# Mutating a nanobody against PqqD

The target is the bacterial pyrroloquinoline quinone biosynthesis protein PqqD.

Target sequence: MLKSGQAFLQQRFRKDPDFVYRRIAQECLVVPIRHQVGDLNYIYVLNPVADRIWELLDGQNTVQEIRDRLLAEFKATAQEVEQDLREFLEQLVEIGGIKEA

Starting nanobody, numbered sequentially rather than by an antibody scheme: QVQLVESGGGLVQAGGSLRLSCAASGNLVNILNAGWYRQTPGSQRELVATIEAVDNLFAGNTNYVDSVKGRFTISGDNAKNTVYLQMSSLKPEDTAVYYCNLSLELSRIGWSIVYWGQGTQVTVSS

Predicted starting complex, target first:
């Protein structure tokens, strides 16, 4: 579960190795690679902002550092970036795509 | 969790028609679009047609690959959570496994999940 306030900004996350990044043509994809009998019937598609966040989830960056990089690279307010980042990380934790480092 | 089930495939003579159905079930919120794709052995999956969703209804813009324009029509029936591909004037080169997909938005940040069906075989004999 994600922490709140300043504690959230100090958290660090790493990608789960069972989620594999692929760039195919102009799309950035994250594919879960653990298979049961049969093929997986879904994939995740990342837009440029989500793609950048995925890249920065390296076990080294704090949430605050990721936020600051996004603010330098995209036109958005700090409040917008923090809210979007929290929502995205919550979803990634829920699906098992990242773990706290 | 979303599941997609295609049906309506089969063997048909050149010049004939088929209607493929893609029935969706599960948590169908924040729908972005649906599409039909086809694949022959040894090739990558090819886009056939897409339909965008507006307010979770399959009522937005449609797009088609050039080789099917005027012959195929994508549509939806939101009461049945089903997307159709009406195929007419079928040619032997339309022979393929046809797959549907459905894209759902996961967050405003712009990531989504794309579900695929298992496919239905269409065989057009000369």
């Amino acid at each position: 579960m994600l922490k709140s306030g300043q504690a959230f900004l100090q958290q660090r996350f790493r990608k789960d190795p069972d989620f594999v990044y692929r760039r195919i043509a102009q799309e950035c994809l994250v594919v879960p690679i653990r298979h049961q009998v049969g093929d997986l019937n879904y994939i995740y598609v990342l837009n440029p902002v989500a793609d950048r966040i995925w890249e920065l989830l390296d076990g080294q960056n704090t949430v605050q550092e990721i936020r600051d990089r996004l603010l330098a690279e995209f036109k958005a307010t700090a409040q917008e970036v923090e809210q979007d980042l929290r929502e995205f990380l919550e979803q990634l934790v829920e699906i098992g795509g990242i773990k706290e480092a | 969790q979303v599941q997609l089930v295609e049906s309506g495939g089969g063997l048909v003579q050149a010049g004939g028609s088929l209607r493929l159905s893609c029935a969706a079930s599960g948590n169908l919120v924040n729908i972005l679009n649906a599409g039909w794709y086809r694949q022959t052995p040894g090739s990558q999956r090819e886009l056939v047609a897409t339909i965008e969703a507006v307010d979770n209804l399959f009522a937005g813009n449609t797009n088609y690959v050039d080789s099917v324009k005027g012959r195929f029509t994508i549509s939806g029936d939101n009461a049945k959570n089903t997307v159709y591909l009406q195929m007419s004037s079928l040619k032997p080169e339309d022979t393929a496994v046809y797959y549907c997909n459905l894209s759902l938005e996961l967050s405003r940040i712009g990531w989504s999940i794309v579900y695929w069906g298992q496919g239905t075989q269409v065989t057009v004999s000369s």

All structures and effects described here come from computation, not from experiment.

## 1. S107R + S112R

In the binder's CDR3 loop, Ser107 grazes target Glu87 and Gln91, while Ser112 hydrogen-bonds to target Val45, backbone to backbone. Might a mutant with arginine at both positions be expected to bind more poorly?

Result: Yes, much poorer binding is expected, and no reliable binding arrangement emerges. The long, charged side chains may be hard to accommodate. We keep the starting design.

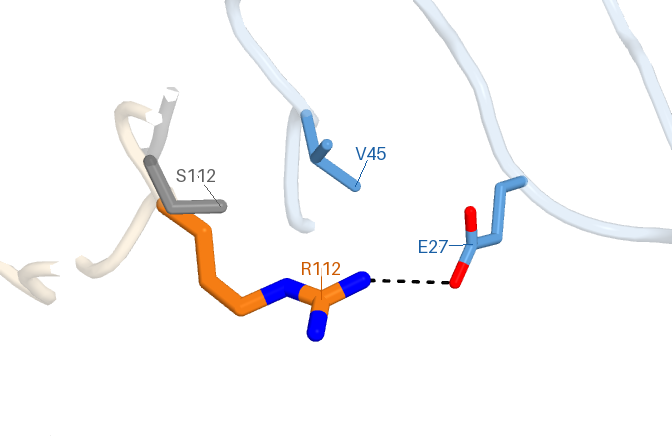
S112R near target Glu27 and Val45, with the old side chain gray, the new one orange and target residues blue. Dashes in these pictures mark polar contacts in a single prediction; the discussion ignores those that don't recur across predictions.

## 2. S107P + R108G

Binder Ser107 only brushes target Glu87 and Gln91, and its neighbour Arg108 has no steady partner. Would you call proline and glycine here a favourable change?

Result: Yes, it is predicted to be favourable, and this becomes the best design so far. Pro107 rests against target Gln91, and Gly108 lightly touches target Glu87 and Phe88. The gain comes despite lost hydrogen bonds from binder Leu106 and Trp111 to target Gln91, and from binder Ile109 to target Asn47. Rigid proline beside flexible glycine may help the loop turn against the target helix, though neither can be credited alone.

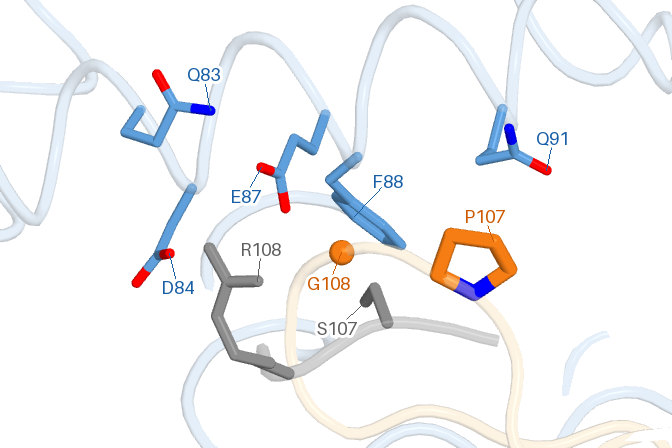
S107P + R108G beside target Asp84, Glu87, Phe88 and Gln91.

## 3. E105R + G108R

Binder Glu105 makes no lasting target contact, and Gly108 just reaches target Glu87 and Phe88. Is binding impaired by arginine at both?

Result: Yes, predicted binding is severely impaired, and the binder cannot be placed with confidence. The old contacts do not explain this, but adding positive charge near an acidic target residue evidently guarantees nothing.

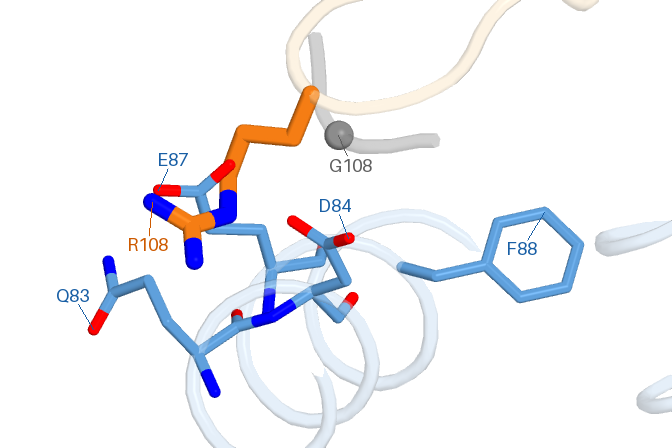
G108R laid onto the earlier design's pose, near target Asp84, Glu87 and Phe88.

## 4. I109L + I113Y

Binder Ile109 nestles among the target's helical residues Val49, Ala50, Ile53, Asp84 and Phe88. Binder Ile113 lies against Tyr42 and Tyr44 on the target strand. Is binding worse or better with leucine and tyrosine, respectively?

Result: Far worse, by prediction, with no convincing complex. Leucine branches differently and tyrosine is bulkier, so either could spoil a close fit.

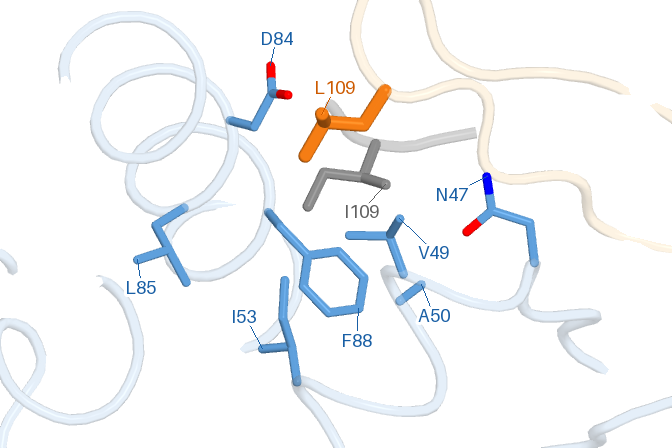
I109L superimposed on the earlier design's pose, among target Val49, Ala50, Ile53, Asp84 and Phe88.

## 5. W111Y + I113Y

Binder Trp111 spans target strand and helix, touching Tyr44, Leu46, Phe88, Gln91, Leu92 and Ile95. Binder Ile113 meets target Tyr42 and Tyr44. Should we expect two tyrosines to bind more poorly?

Result: Yes, binding should be much poorer, and the binder's position becomes uncertain. Tyrosine may underfill tryptophan's largely hydrophobic site, although I113Y, shared with mutant 4, could also be responsible.

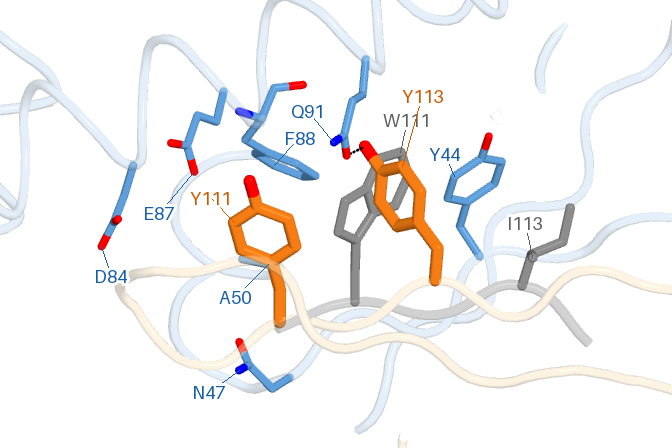
W111Y + I113Y with target Tyr44, Asn47, Phe88 and Gln91.

## 6. G108R + I113V

Binder Gly108 skims target Glu87 and Phe88, while Ile113 covers target Tyr42 and Tyr44. Could you say whether restoring arginine and trimming isoleucine to valine is favourable?

Result: No, the prediction is strongly unfavourable and offers no dependable arrangement. Arginine may suit the loop poorly now that proline precedes it, or the smaller valine may weaken packing.

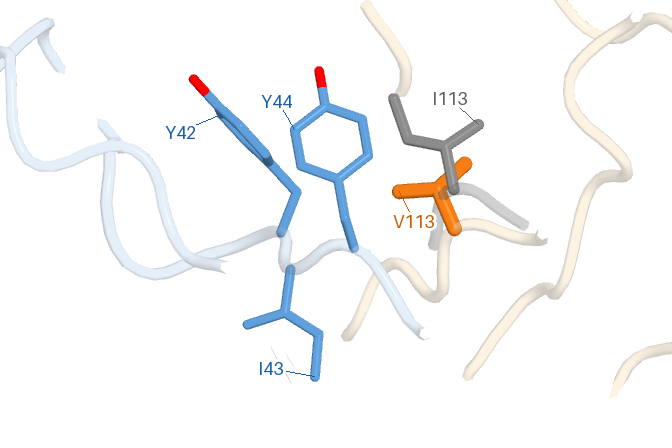
I113V beside target Tyr42, Ile43 and Tyr44.

## 7. G110S + Y115E

The backbone of binder Gly110 hydrogen-bonds to Asn47 in a target loop, and binder Tyr115 leans on target Tyr42. Do serine and glutamate in their places impair binding?

Result: Yes, modelled binding is greatly impaired, with no clear docking position. Serine may resist a backbone shape that glycine allows, and glutamate gives up an aromatic packing surface.

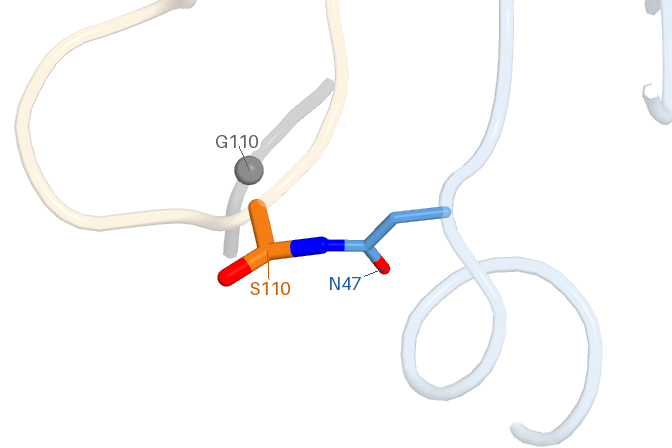
G110S next to target Asn47.

## 8. G108P + I109K

Binder Gly108 brushes target Glu87 and Phe88, while Ile109 occupies the mostly nonpolar patch bordered by target Asp84. Is binding worse or better with proline and lysine?

Result: Predicted binding is far worse. Lys109 forms a salt bridge with target Asp84, Pro108 grazes target Glu87, and binder Val114 gains packing against target Ile43. However, isoleucine's hydrophobic contacts are gone, and the salt bridge probably cannot repay that loss. Proline may also strain the turn.

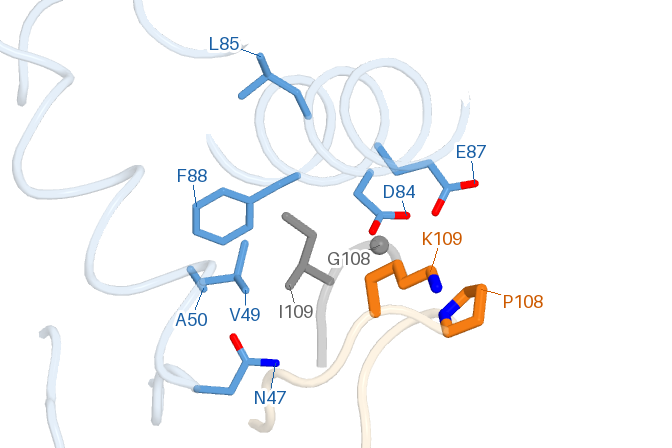
G108P + I109K among target Val49, Ala50, Asp84, Glu87 and Phe88.

## 9. P107S + S112D

Binder Pro107 sits against target Gln91, and Ser112 pairs with the backbone of target Val45. Might serine and aspartate here be expected to weaken binding?

Result: Yes, much weaker binding is expected, and the complex is poorly defined. Removing proline may loosen the turn, while aspartate is generally unsuited to strand pairing.

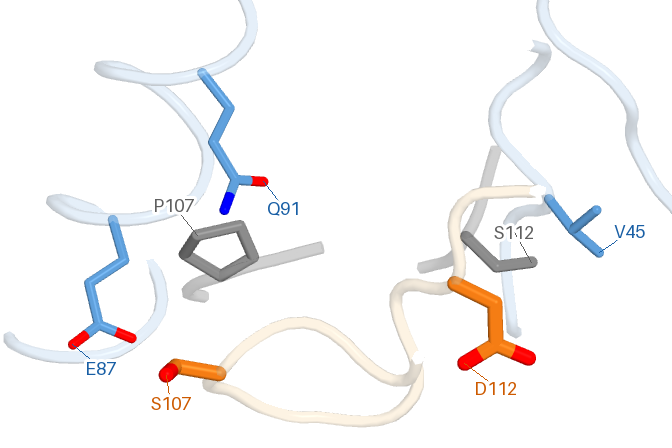
P107S + S112D with target Val45, Glu87 and Gln91.

## 10. L106I + S112I

Binder Leu106 contacts target Tyr44, next to where binder Ser112 bonds to target Val45. Is isoleucine at both binder positions a favourable change?

Result: No, it is computed to be highly unfavourable, leaving no trustworthy placement. Isoleucine usually suits strands, so the trouble may be crowding from its branch close to the backbone.

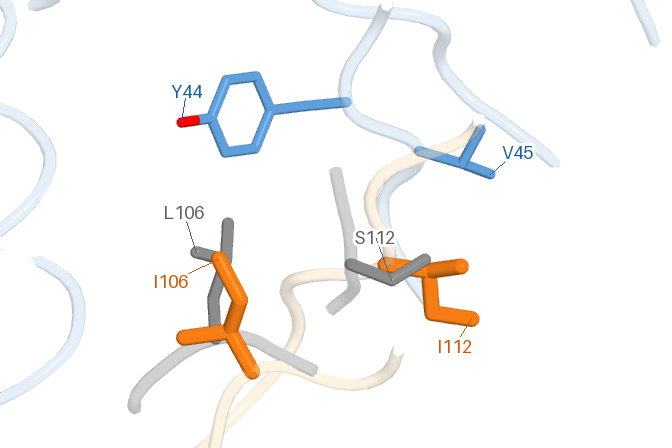
L106I + S112I beside target Tyr44 and Val45.

## 11. S112P + V114I

Binder Ser112 and Val114 pair with the backbones of target Val45 and Ile43, respectively. Is binding impaired by proline and isoleucine?

Result: Yes, heavily so in the prediction, which settles on no reliable complex. Proline is the likelier cause, since it lacks the backbone amide hydrogen used in strand pairing.

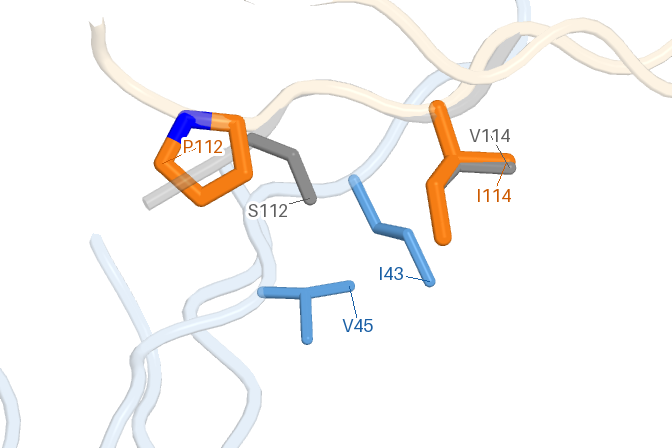
S112P + V114I laid onto the earlier design's pose, alongside target Ile43 and Val45.

## 12. S112E + I113T

Binder Ser112 bonds to the backbone of target Val45, and Ile113 rests on target Tyr42 and Tyr44. Is binding worse or better with glutamate and threonine?

Result: It is expected to be far worse, and the binding geometry is uncertain. Threonine offers the target rings less nonpolar surface, and glutamate's charge may be unwelcome beside the strand.

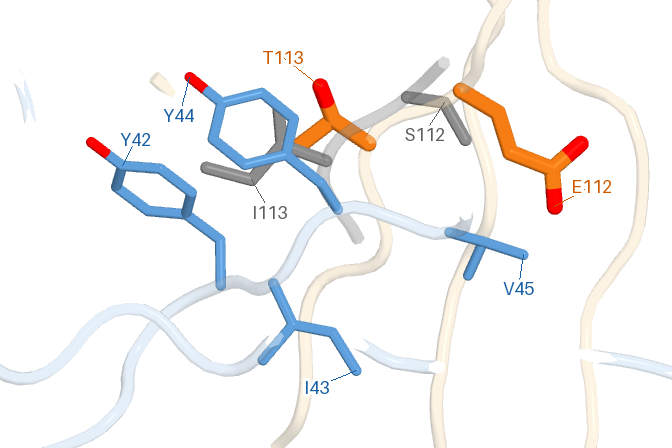
S112E + I113T along target Tyr42, Ile43, Tyr44 and Val45.

## 13. P107S + I113V

Binder Pro107 touches target Gln91, and Ile113 meets target Tyr42 and Tyr44. Might changes as modest as serine and valine make binding poorer?

Result: Yes, far poorer binding is predicted. Val113 still contacts both tyrosines, but Ser107 only skims target Glu87 and Gln91. Hydrogen bonds return from binder Ile109 to target Asn47 and from binder Trp111 to target Gln91, while binder Gly110 loses its pairing with the Asn47 backbone. As in mutant 2, loop shape appears to matter more than the recovered bonds.

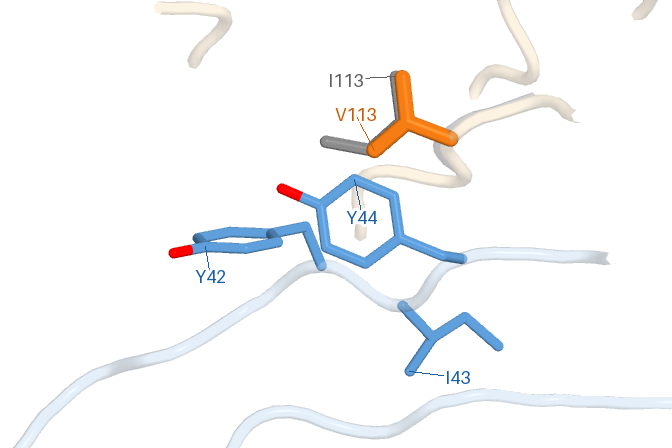
I113V against target Tyr42, Ile43 and Tyr44.

## 14. L106Y + P107Q

Binder Leu106 lies on target Tyr44, and Pro107 on target Gln91. Would you judge tyrosine and glutamine favourable replacements?

Result: No, they are modelled as very unfavourable, without a credible bound arrangement. Tyrosine may be too bulky, and glutamine removes proline's restraint on the loop.

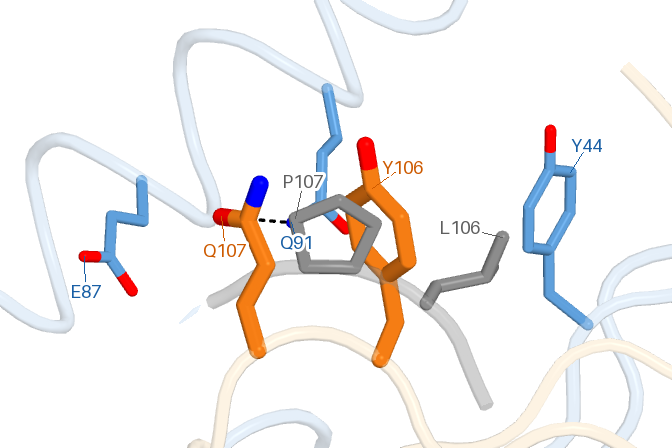
L106Y + P107Q near target Tyr44, Glu87 and Gln91.

## 15. L106P + I109V

Binder Leu106 touches target Tyr44, while Ile109 sits between the target helices bearing Ala50 and Phe88. Do proline and valine impair binding?

Result: Yes, computed binding falls sharply, and the binder finds no assured position. Consecutive prolines at 106 and 107 could distort the loop, though this mutant alone cannot separate that from valine's effect.

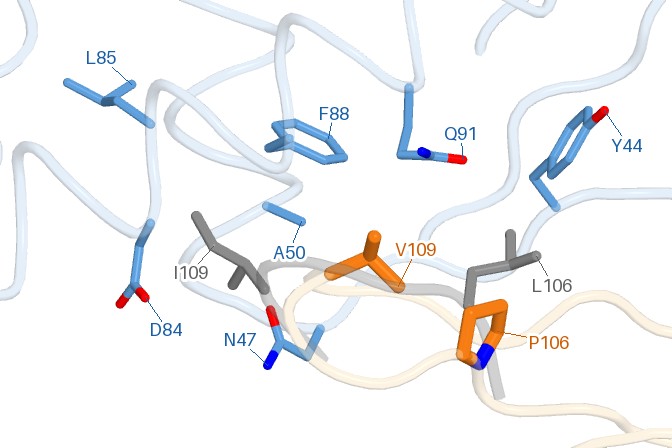
L106P + I109V overlaid on the earlier design's pose, with target Tyr44, Ala50, Asp84 and Phe88.

## 16. P107I + G110W

Binder Pro107 contacts target Gln91, and Gly110 hydrogen-bonds through its backbone to target Asn47. Is binding worse or better with isoleucine and tryptophan?

Result: Much worse, according to a prediction that yields no well-defined complex. Glycine's close approach probably leaves little room for tryptophan, and losing proline may add to the cost.

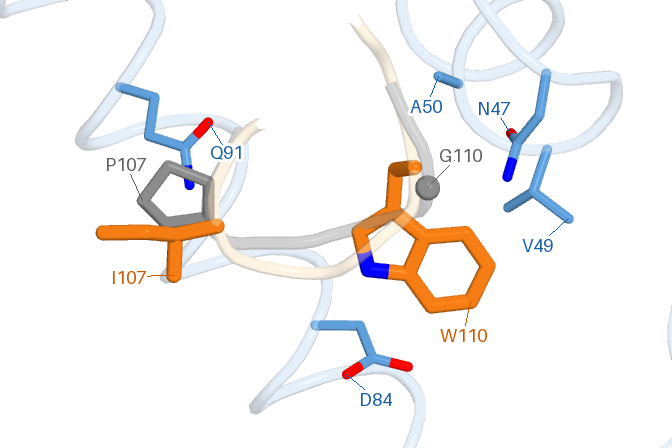
P107I + G110W near target Asn47, Val49, Ala50, Asp84 and Gln91.

## 17. L106M + I109V

Binder Leu106 rests on target Tyr44, and Ile109 contacts target Val49, Ala50, Ile53, Asp84 and Phe88. Might methionine and valine be expected to bind more poorly?

Result: No, this mutant is predicted to bind better and becomes the best design so far. Met106 keeps the Tyr44 contact, and Val109 retains all of isoleucine's partners except Val49. Flexible methionine may adapt better to the ring, or valine may fit more easily; the contacts do not settle it. Since I109V also appears in mutant 15, proline at 106 is the likely problem there.

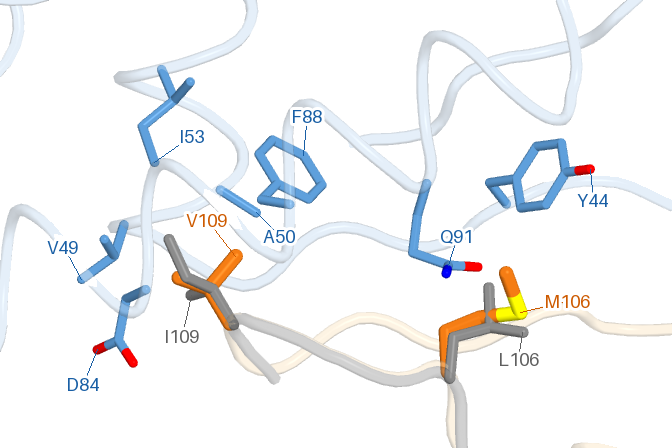
L106M + I109V with target Tyr44, Val49, Ala50, Ile53, Asp84 and Phe88.

## 18. P107Y + G110N

Binder Pro107 now lies against target Glu87 and Gln91, while Gly110 still bonds to target Asn47. Are tyrosine and asparagine a favourable change?

Result: No, they are predicted to be strongly unfavourable, with no secure placement. Replacing both proline and glycine plausibly disrupts the turn.

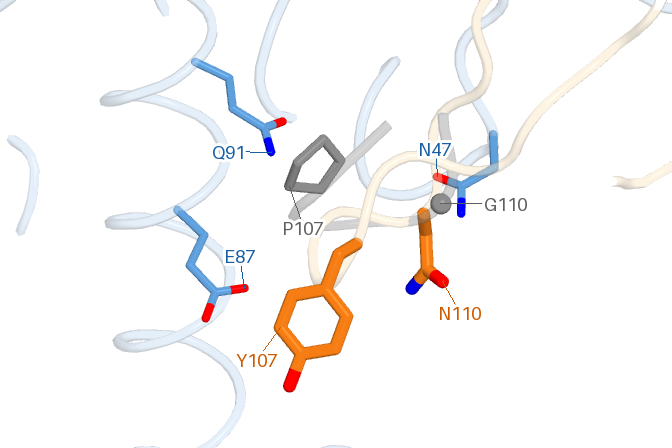
P107Y + G110N beside target Asn47, Glu87 and Gln91.

## 19. I113F + V114L

Binder Ile113 meets target Tyr42 and Tyr44, and Val114 pairs with the backbone of target Ile43. Is binding impaired by phenylalanine and leucine?

Result: Yes, a large loss is predicted, and the bound arrangement is unresolved. Both side chains remain hydrophobic, so the cause may be extra bulk or the loss of strand-favouring branching near the backbone.

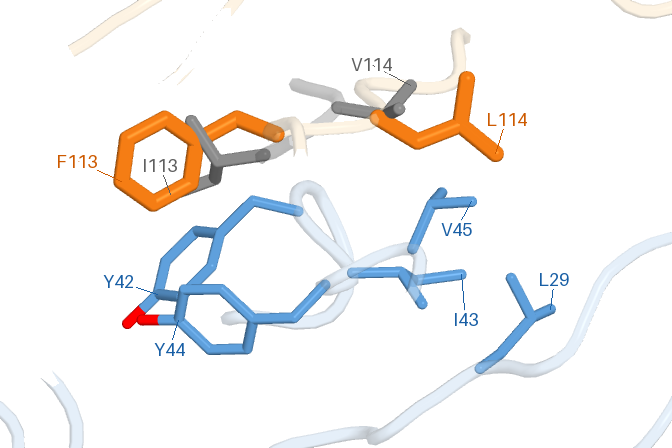
I113F + V114L near target Leu29, Tyr42, Ile43 and Tyr44.

## What PqqD wants from a binder

The best design overall is mutant 17, carrying L106M + S107P + R108G + I109V. It is predicted to bind far better than the starting nanobody, with moderate confidence in the modelled interface.

Final sequence: QVQLVESGGGLVQAGGSLRLSCAASGNLVNILNAGWYRQTPGSQRELVATIEAVDNLFAGNTNYVDSVKGRFTISGDNAKNTVYLQMSSLKPEDTAVYYCNLSLEMPGVGWSIVYWGQGTQVTVSS

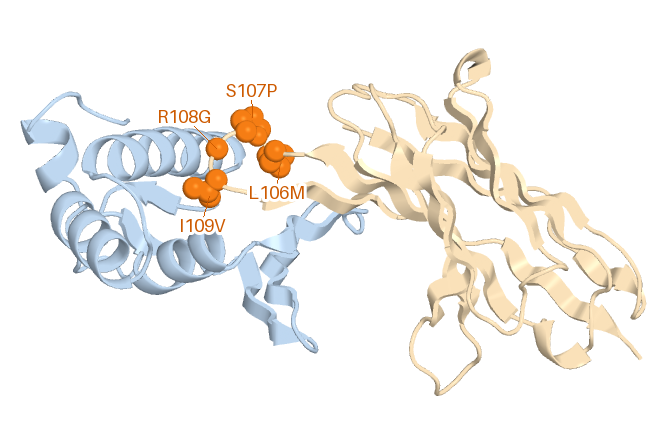
The whole final complex, with the target pale blue, the binder pale orange and side chains that differ from the start as orange spheres.

The predictions favour a CDR3 that runs along the target strand. Binder Gly110, Ser112 and Val114, followed by framework Trp116, pair with the backbones of target Asn47, Val45, Ile43 and Asn41, respectively. The backbone of binder framework Val2 also bonds to target Asn41.

They also favour well-fitted hydrophobic side chains. Binder Trp111 bridges target strand and helix, and a compact valine or isoleucine at binder position 109 sits against target Ala50, Ile53 and Phe88. Binder Met106, Ile113 and Tyr115 cover target Tyr42 and Tyr44, while binder Pro107 and Gly108 appear to shape the turn beside the helix.

In the binder, the predictions argue against proline at 106 or 112, charge at 109 or 112, replacing Gly110, and aromatic bulk at 113. Because the mutations all come in pairs, these warnings about single positions remain inferences. Overall, the predictions favour preserving loop shape and close packing over adding a salt bridge or hydrogen bond.